The target was 3-dehydroquinate dehydratase from Actinomycetota.

Target sequence: MKILVLNGPNIGRLGTREPDVYGYATYDDLIDVCQKAASKLNVSVDVRQTDTEGRMLAWLHEATDERYPVVLNPAAWTHYSIAVRDACAALSAPLVEIHLTNVHTREEFRRMSVISPVAAGVICGLGLAGYELALQWLATVKQREPREHGGVLSLVDPSN

Starting minibinder sequence: MENLSLEELNKEIVKVQQEMQEKYKSGEIKSGLSAEAKALAERFLKLVKAYSKKNPDFFLDDY

The two are predicted to dock like this:
Amino acid sequence: MKILVLNGPNIGRLGTREPDVYGYATYDDLIDVCQKAASKLNVSVDVRQTDTEGRMLAWLHEATDERYPVVLNPAAWTHYSIAVRDACAALSAPLVEIHLTNVHTREEFRRMSVISPVAAGVICGLGLAGYELALQWLATVKQREPREHGGVLSLVDPSN
Amino acid sequence: MENLSLEELNKEIVKVQQEMQEKYKSGEIKSGLSAEAKALAERFLKLVKAYSKKNPDFFLDDY
Repeated sequence: MKILVLNGPNIGRLGTREPDVYGYATYDDLIDVCQKAASKLNVSVDVRQTDTEGRMLAWLHEATDERYPVVLNPAAWTHYSIAVRDACAALSAPLVEIHLTNVHTREEFRRMSVISPVAAGVICGLGLAGYELALQWLATVKQREPREHGGVLSLVDPSN
Repeated sequence: MENLSLEELNKEIVKVQQEMQEKYKSGEIKSGLSAEAKALAERFLKLVKAYSKKNPDFFLDDY
């Protein structure tokens, strides 16, 4: 099973504008958390970041075509991008929306998400742990569903 | 825009968000790639830029 972890604008710059303190993680730390969680869960992850809507849309279309589950931190697009919402609504596998901070403690316009109505769930305010929790939930949901009917994903090596 | 207070800018931003949702639900906006959807997104971003000028510690991304 492969999961896309998709990050919107400015997430690649985590930690560059804040004091170098334990609570201000970097984008490399985000990648590391996702890769360690994936290894523990025995799933594959592909962690990506873009500042352009066009590239995000292409990645969401890829996830639809390949039936990849998605962990999405939409960043600023959360609050206004109907284009990103449309691509999320078309996904063929579950999406979990992630925010590092608790958006409900900020400006009123941050409390509105155009993504949340089409997400399977939303995790906010838990920092990088939110990514690990989302991956754990997605791995659990796929394990409870019937296996893919094609044998490609469950090829058995007799030499095990 | 330069004469609007932070409170007034916040209200205008919320109004644009509400208009986006209402027009999408009604079918007036059929796609987020339509010219009307893009125009609303541009209005949102212009208002947020004005907001950030009056609050220099403001960043739209939620780290």

All structures and binding outcomes described here were computed by a prediction model rather than measured.

## Round 1: Position 32

Changing G to L at position 32 made the binder less likely to bind, by the model. In a binder loop, G32 had hydrogen bonded through its backbone to target D86. The variant could not be placed reliably. Glycine permits backbone angles that leucine resists, which this loop may have needed.

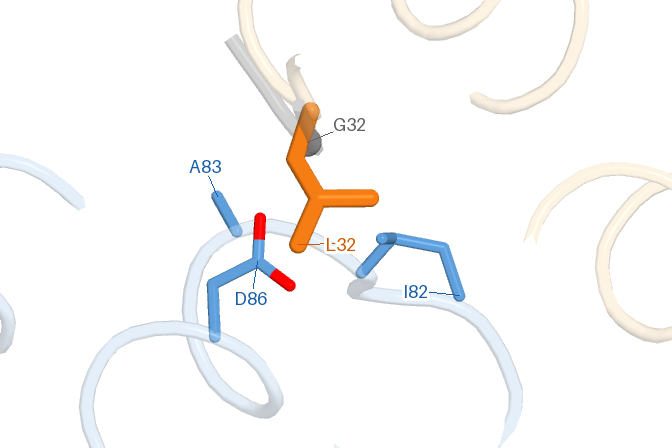
G to L at position 32 near target I82, A83 and D86, with the old side chain gray, the new one orange and target residues blue. Only one of the repeated predictions is pictured each time, with dashes for its possible hydrogen bonds; the text counts only contacts that most of the models share.

## Round 2: Position 44

With F to L at position 44, the model judged binding less likely. From the binder's second helix, F44 had rested against target H79 and Y80. Leucine gave no dependable pose, suggesting that those rings favored a broad aromatic partner over a smaller hydrophobic one.

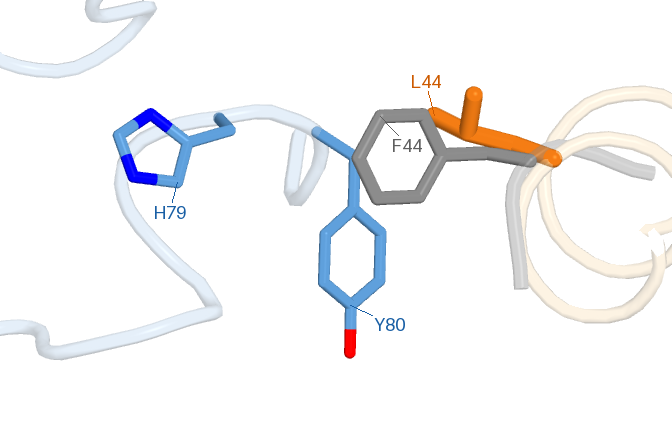
F to L at position 44, beside target H79 and Y80.

## Round 3: Position 17

Q to V at position 17 lowered the predicted likelihood of binding. Q17, in the binder's first helix, had hydrogen bonded to the backbone of target H79 and F109 while touching F109 and M112. The variant's placement was uncertain, perhaps because valine is short and has no amide to make those bonds.

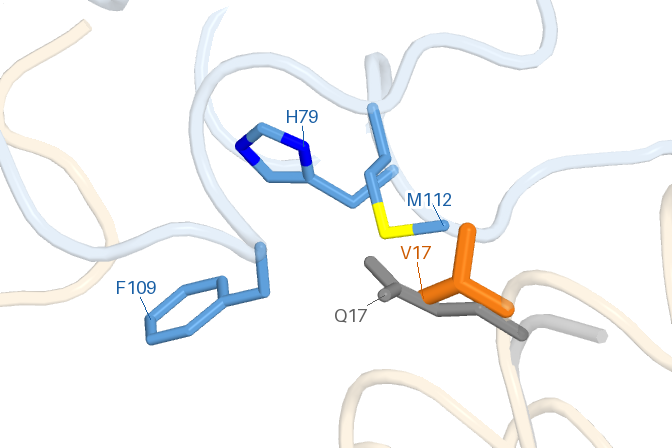
Q to V at position 17, with target H79, F109 and M112.

## Round 4: Positions 20 and 58

M to E at position 20 and F to M at position 58 together made predicted binding less likely. The binder's helical M20 had covered target Y80, and its loop residue F58 had lain against target E107, F109 and R110. No trustworthy pose emerged. Either putting a charge against a ring or removing an aromatic contact could have been responsible.

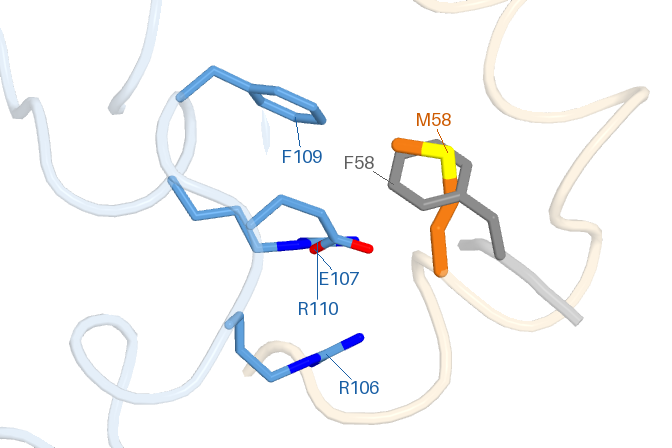
F to M at position 58, near target R106, E107, F109 and R110.

## Round 5: Positions 60 and 61

L to W at position 60 and D to N at position 61 left the binder about as likely to bind, by the model. In the binder's tail, W60 kept leucine's contact with target A76 and added Y80, but lost a backbone hydrogen bond to R110. N61 still touched target N10 but, being neutral, gave up the salt bridge to R17. Binder Q21 gained a hydrogen bond to target R85. Gains and losses may have cancelled, and the starting design was retained.

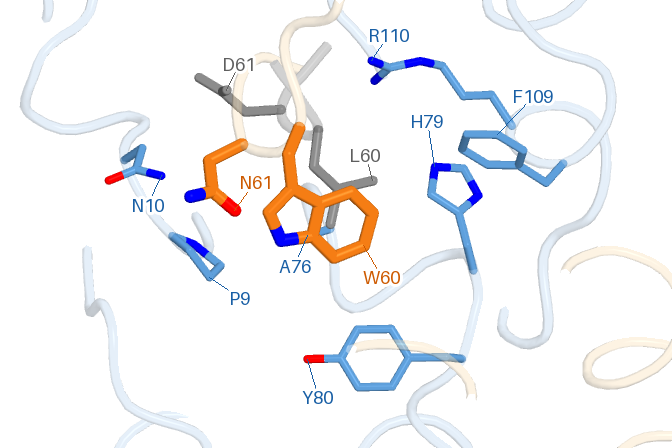
L to W at position 60 and D to N at position 61, near target N10, A76, Y80 and R110.

## Round 6: Position 63

The model rated Y to Q at position 63 more likely to bind. The binder's terminal tyrosine had leaned on target L14 and L100. Glutamine instead touched A75, hydrogen bonded to H79 and H99, and formed backbone bonds with L100 and T101. A slim polar residue apparently suited this histidine-lined site, and the variant became the best design so far.

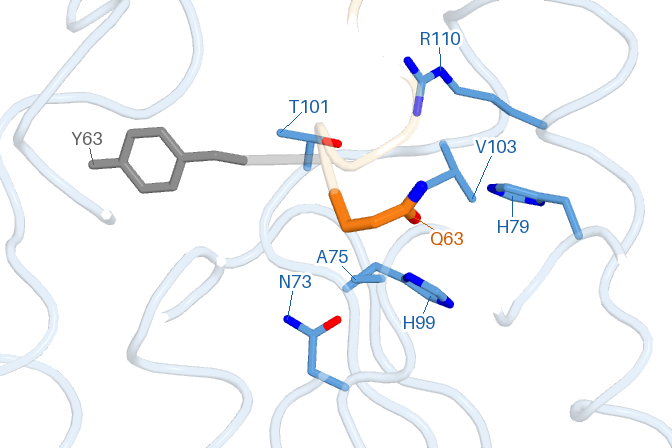
Y to Q at position 63, among target A75, H79, H99 and T101.

## Round 7: Positions 10 and 21

N to D at position 10, paired with Q to M at position 21, made binding more likely in the model. Both lay in the binder's first helix. Its N10 had hydrogen bonded to target E108, whereas D10 bonded to the backbone of E108 and F109, despite E108's like charge nearby. Binder M21 extended glutamine's contact with target M112 to V114. Backbone recognition or broader hydrophobic packing could each have helped, and both substitutions were carried forward.

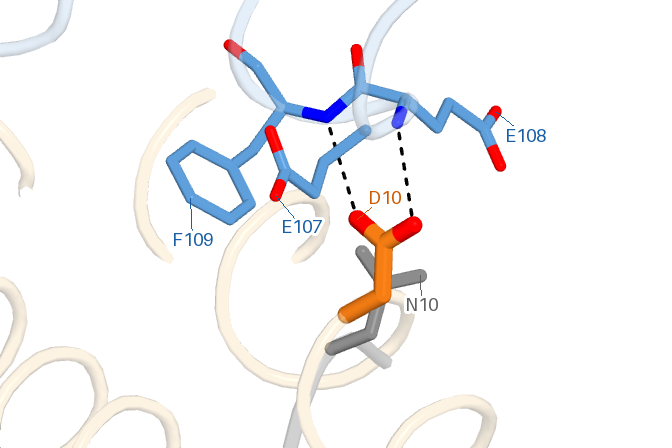
N to D at position 10, facing target E107, E108 and F109.

## Round 8: Position 60

After L to K at position 60, the binder was less likely to bind than the best design so far, by the model. Leucine had touched target A76 and bonded through its backbone to R110, while lysine lay against target V21 instead. Neighboring binder residues lost contacts with target N10, E107 and R110, although binder N55 gained a hydrogen bond to E107. A charge probably fitted poorly where leucine and tryptophan had both packed.

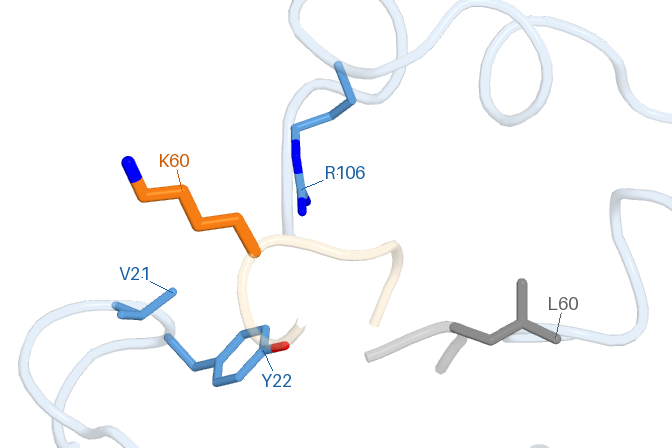
L to K at position 60, with target V21, Y22 and R106.

## Round 9: Positions 14 and 21

Predicted binding became less likely with V to Q at position 14 and M to T at position 21. Binder Q14 touched target E108 and F109 just as valine had, while the shorter T21 kept target M112 but no longer reached V114. Reduced hydrophobic coverage was a plausible cause, though the two effects could not be separated.

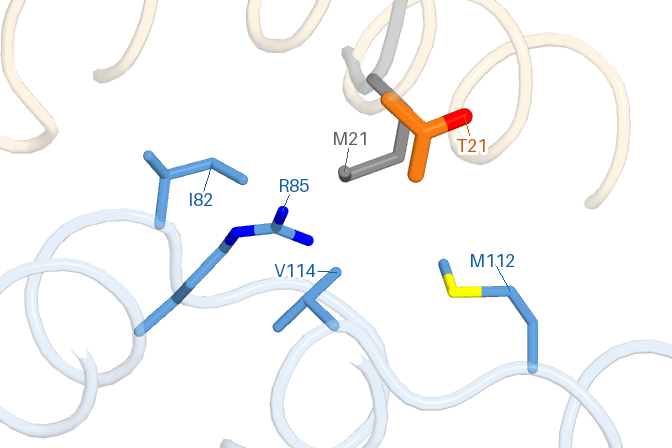
M to T at position 21, near target I82, R85, M112 and V114.

## Round 10: Position 63

Reverting Q to Y at position 63 left the binder less likely to bind, by the model. Tyrosine settled against target N10, I11, L14 and L100, giving up glutamine's hydrogen bonds to H79, H99, L100 and T101. Binder D62 also lost its backbone bond to target R110. This reinforced the inference that polar contacts served the terminus better than aromatic bulk.

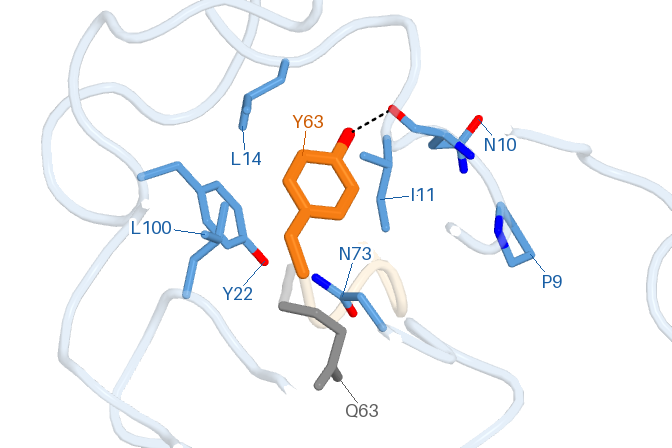
Q to Y at position 63, near target N10, I11, L14 and L100.

## Round 11: Position 59

F to M at position 59 left the predicted likelihood of binding essentially unchanged. This binder tail residue traded contact with target E18 for R17 and kept its backbone hydrogen bond to R110. That bond may have mattered more than the ring, and the best design so far kept F59.

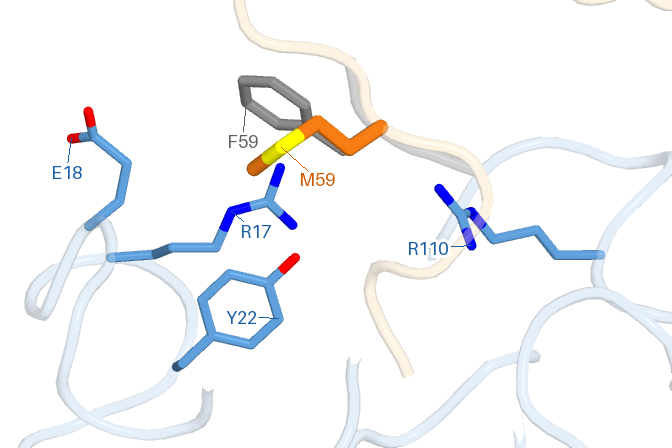
F to M at position 59, with target R17, E18, Y22 and R110.

## Round 12: Positions 45 and 51

Combining L to F at position 45 with Y to F at position 51 made binding less likely, by the model. These residues in the binder's second helix kept their respective target partners, Y80 and E107, so local contacts did not explain the result. Farther away, binder D62 and Q63 lost backbone bonds to target R110 and T101, possibly reflecting a shifted tail.

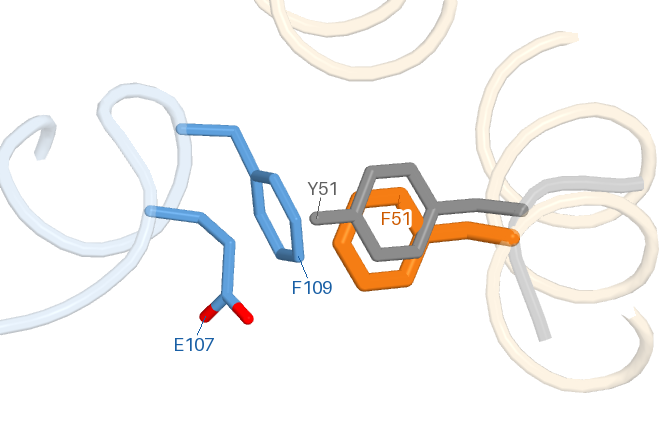
Y to F at position 51, beside target E107 and F109.

## Round 13: Position 44

With F to N at position 44, the binder was far less likely to bind, by the model. Phenylalanine had packed against target H79 and Y80, and asparagine yielded no reliable complex. Leucine had already fallen short here, and asparagine sacrificed hydrophobicity as well as the ring, which may explain the larger drop.

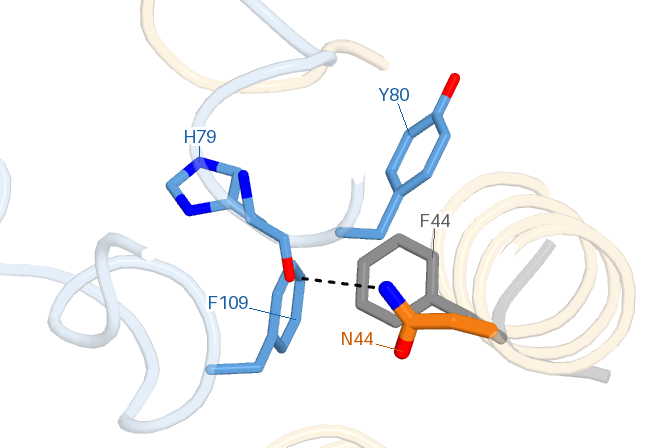
F to N at position 44, near target H79, Y80 and F109.

## Round 14: Positions 33 and 62

The model found binding less likely after L to Y at position 33 and D to E at position 62. In its binder loop, Y33 added target L57 to leucine's contact with A83. Binder D62 had touched target V21, hydrogen bonded to Y22, R106 and R110, and paired with R106's charge. E62 made only a salt bridge to R110. The longer acid may have fitted poorly, although Y33 could also have contributed.

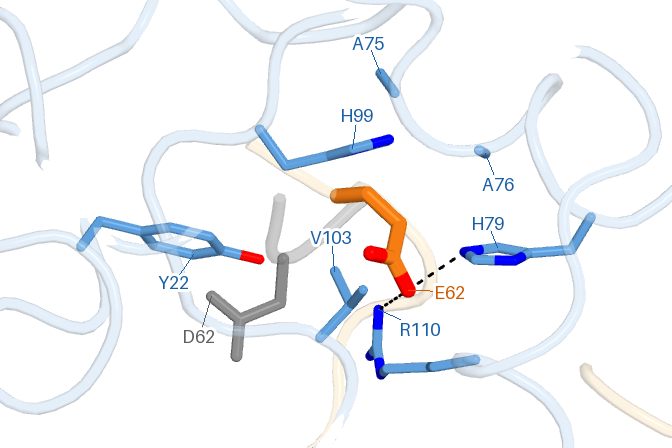
D to E at position 62, among target Y22, H79, V103 and R110.

## Round 15: Position 51

Y to M at position 51 raised the predicted likelihood of binding. Tyrosine had touched target E107, while methionine reached F109. Binder F44 also gained contact with F109, and binder M20 with target I82, although binder D57 approached the like-charged target E18. A flexible nonpolar chain may have let the second helix settle around F109. This became the best design so far.

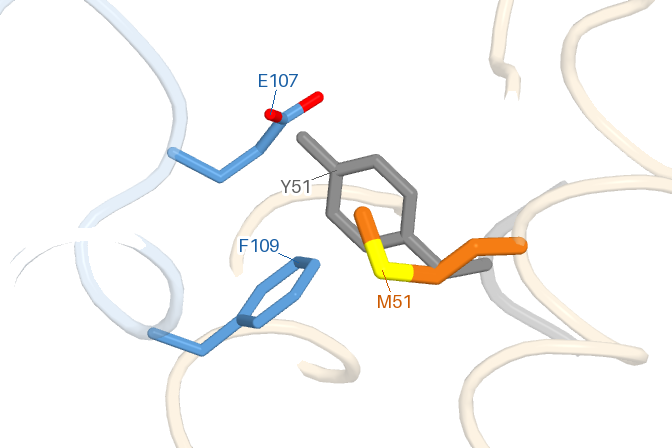
Y to M at position 51, beside target E107 and F109.

## Round 16: Positions 13 and 62

I to L at position 13 and D to N at position 62 produced a design more likely to bind, by the model. In the first helix, binder L13 packed against target F109 as isoleucine had. Binder D62 had only grazed target N10 in the preceding structure, whereas N62 touched V103, hydrogen bonded to H79 and R110, and made backbone bonds to T101 and R106. An amide, able to both donate and accept hydrogen bonds, may have seated the tail better, but its effect was not isolated. Both substitutions were kept.

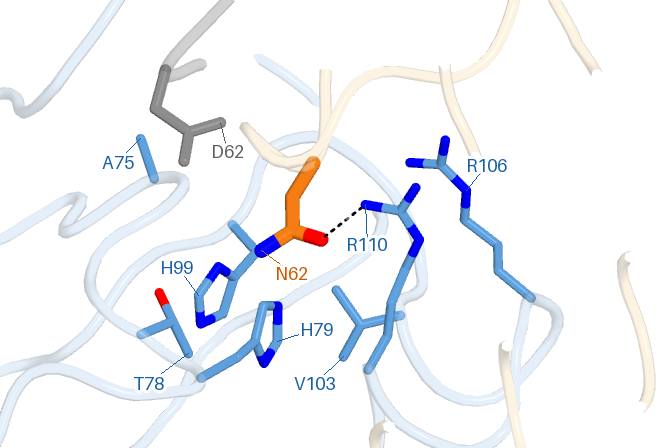
D to N at position 62, among target H79, V103, R106 and R110.

## The resulting design

The round 16 design was the best overall, with a confidently modelled interface, and was predicted to be far more likely to bind than the start. It carried D10, L13, M21, M51, N62 and Q63.

Final sequence: MENLSLEELDKELVKVQQEMMEKYKSGEIKSGLSAEAKALAERFLKLVKAMSKKNPDFFLDNQ

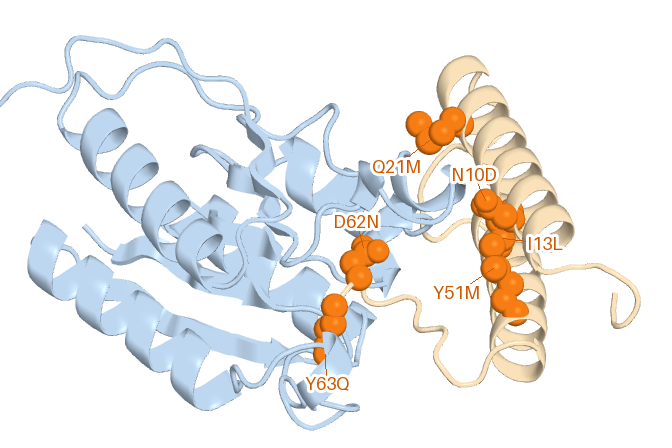
The final complex, with the target pale blue, the binder pale orange and side chains differing from the start as orange spheres.

The predictions favored hydrophobic coverage of target Y80 and F109, supplied by binder L13, V14, M20, A41, F44, L45, F58 and L60, with the aromatic F44 touching both. Methionines at binder positions 21 and 51 accompanied gains, although neither remained a clear contact in the final structure.

Around this patch, the model favored polar anchors: binder D10 and Q17 against the target backbone near F109, and Y24 and the G32 backbone against target D86. In the tail, it favored backbone bonds to target R110 and amides at positions 62 and 63, though Q63 ended up beside target N10 and L14, leaving its exact seat uncertain.

The predictions argued against leucine in place of binder G32, valine in place of Q17, smaller nonaromatic residues at 44, lysine at 60 and tyrosine at 63.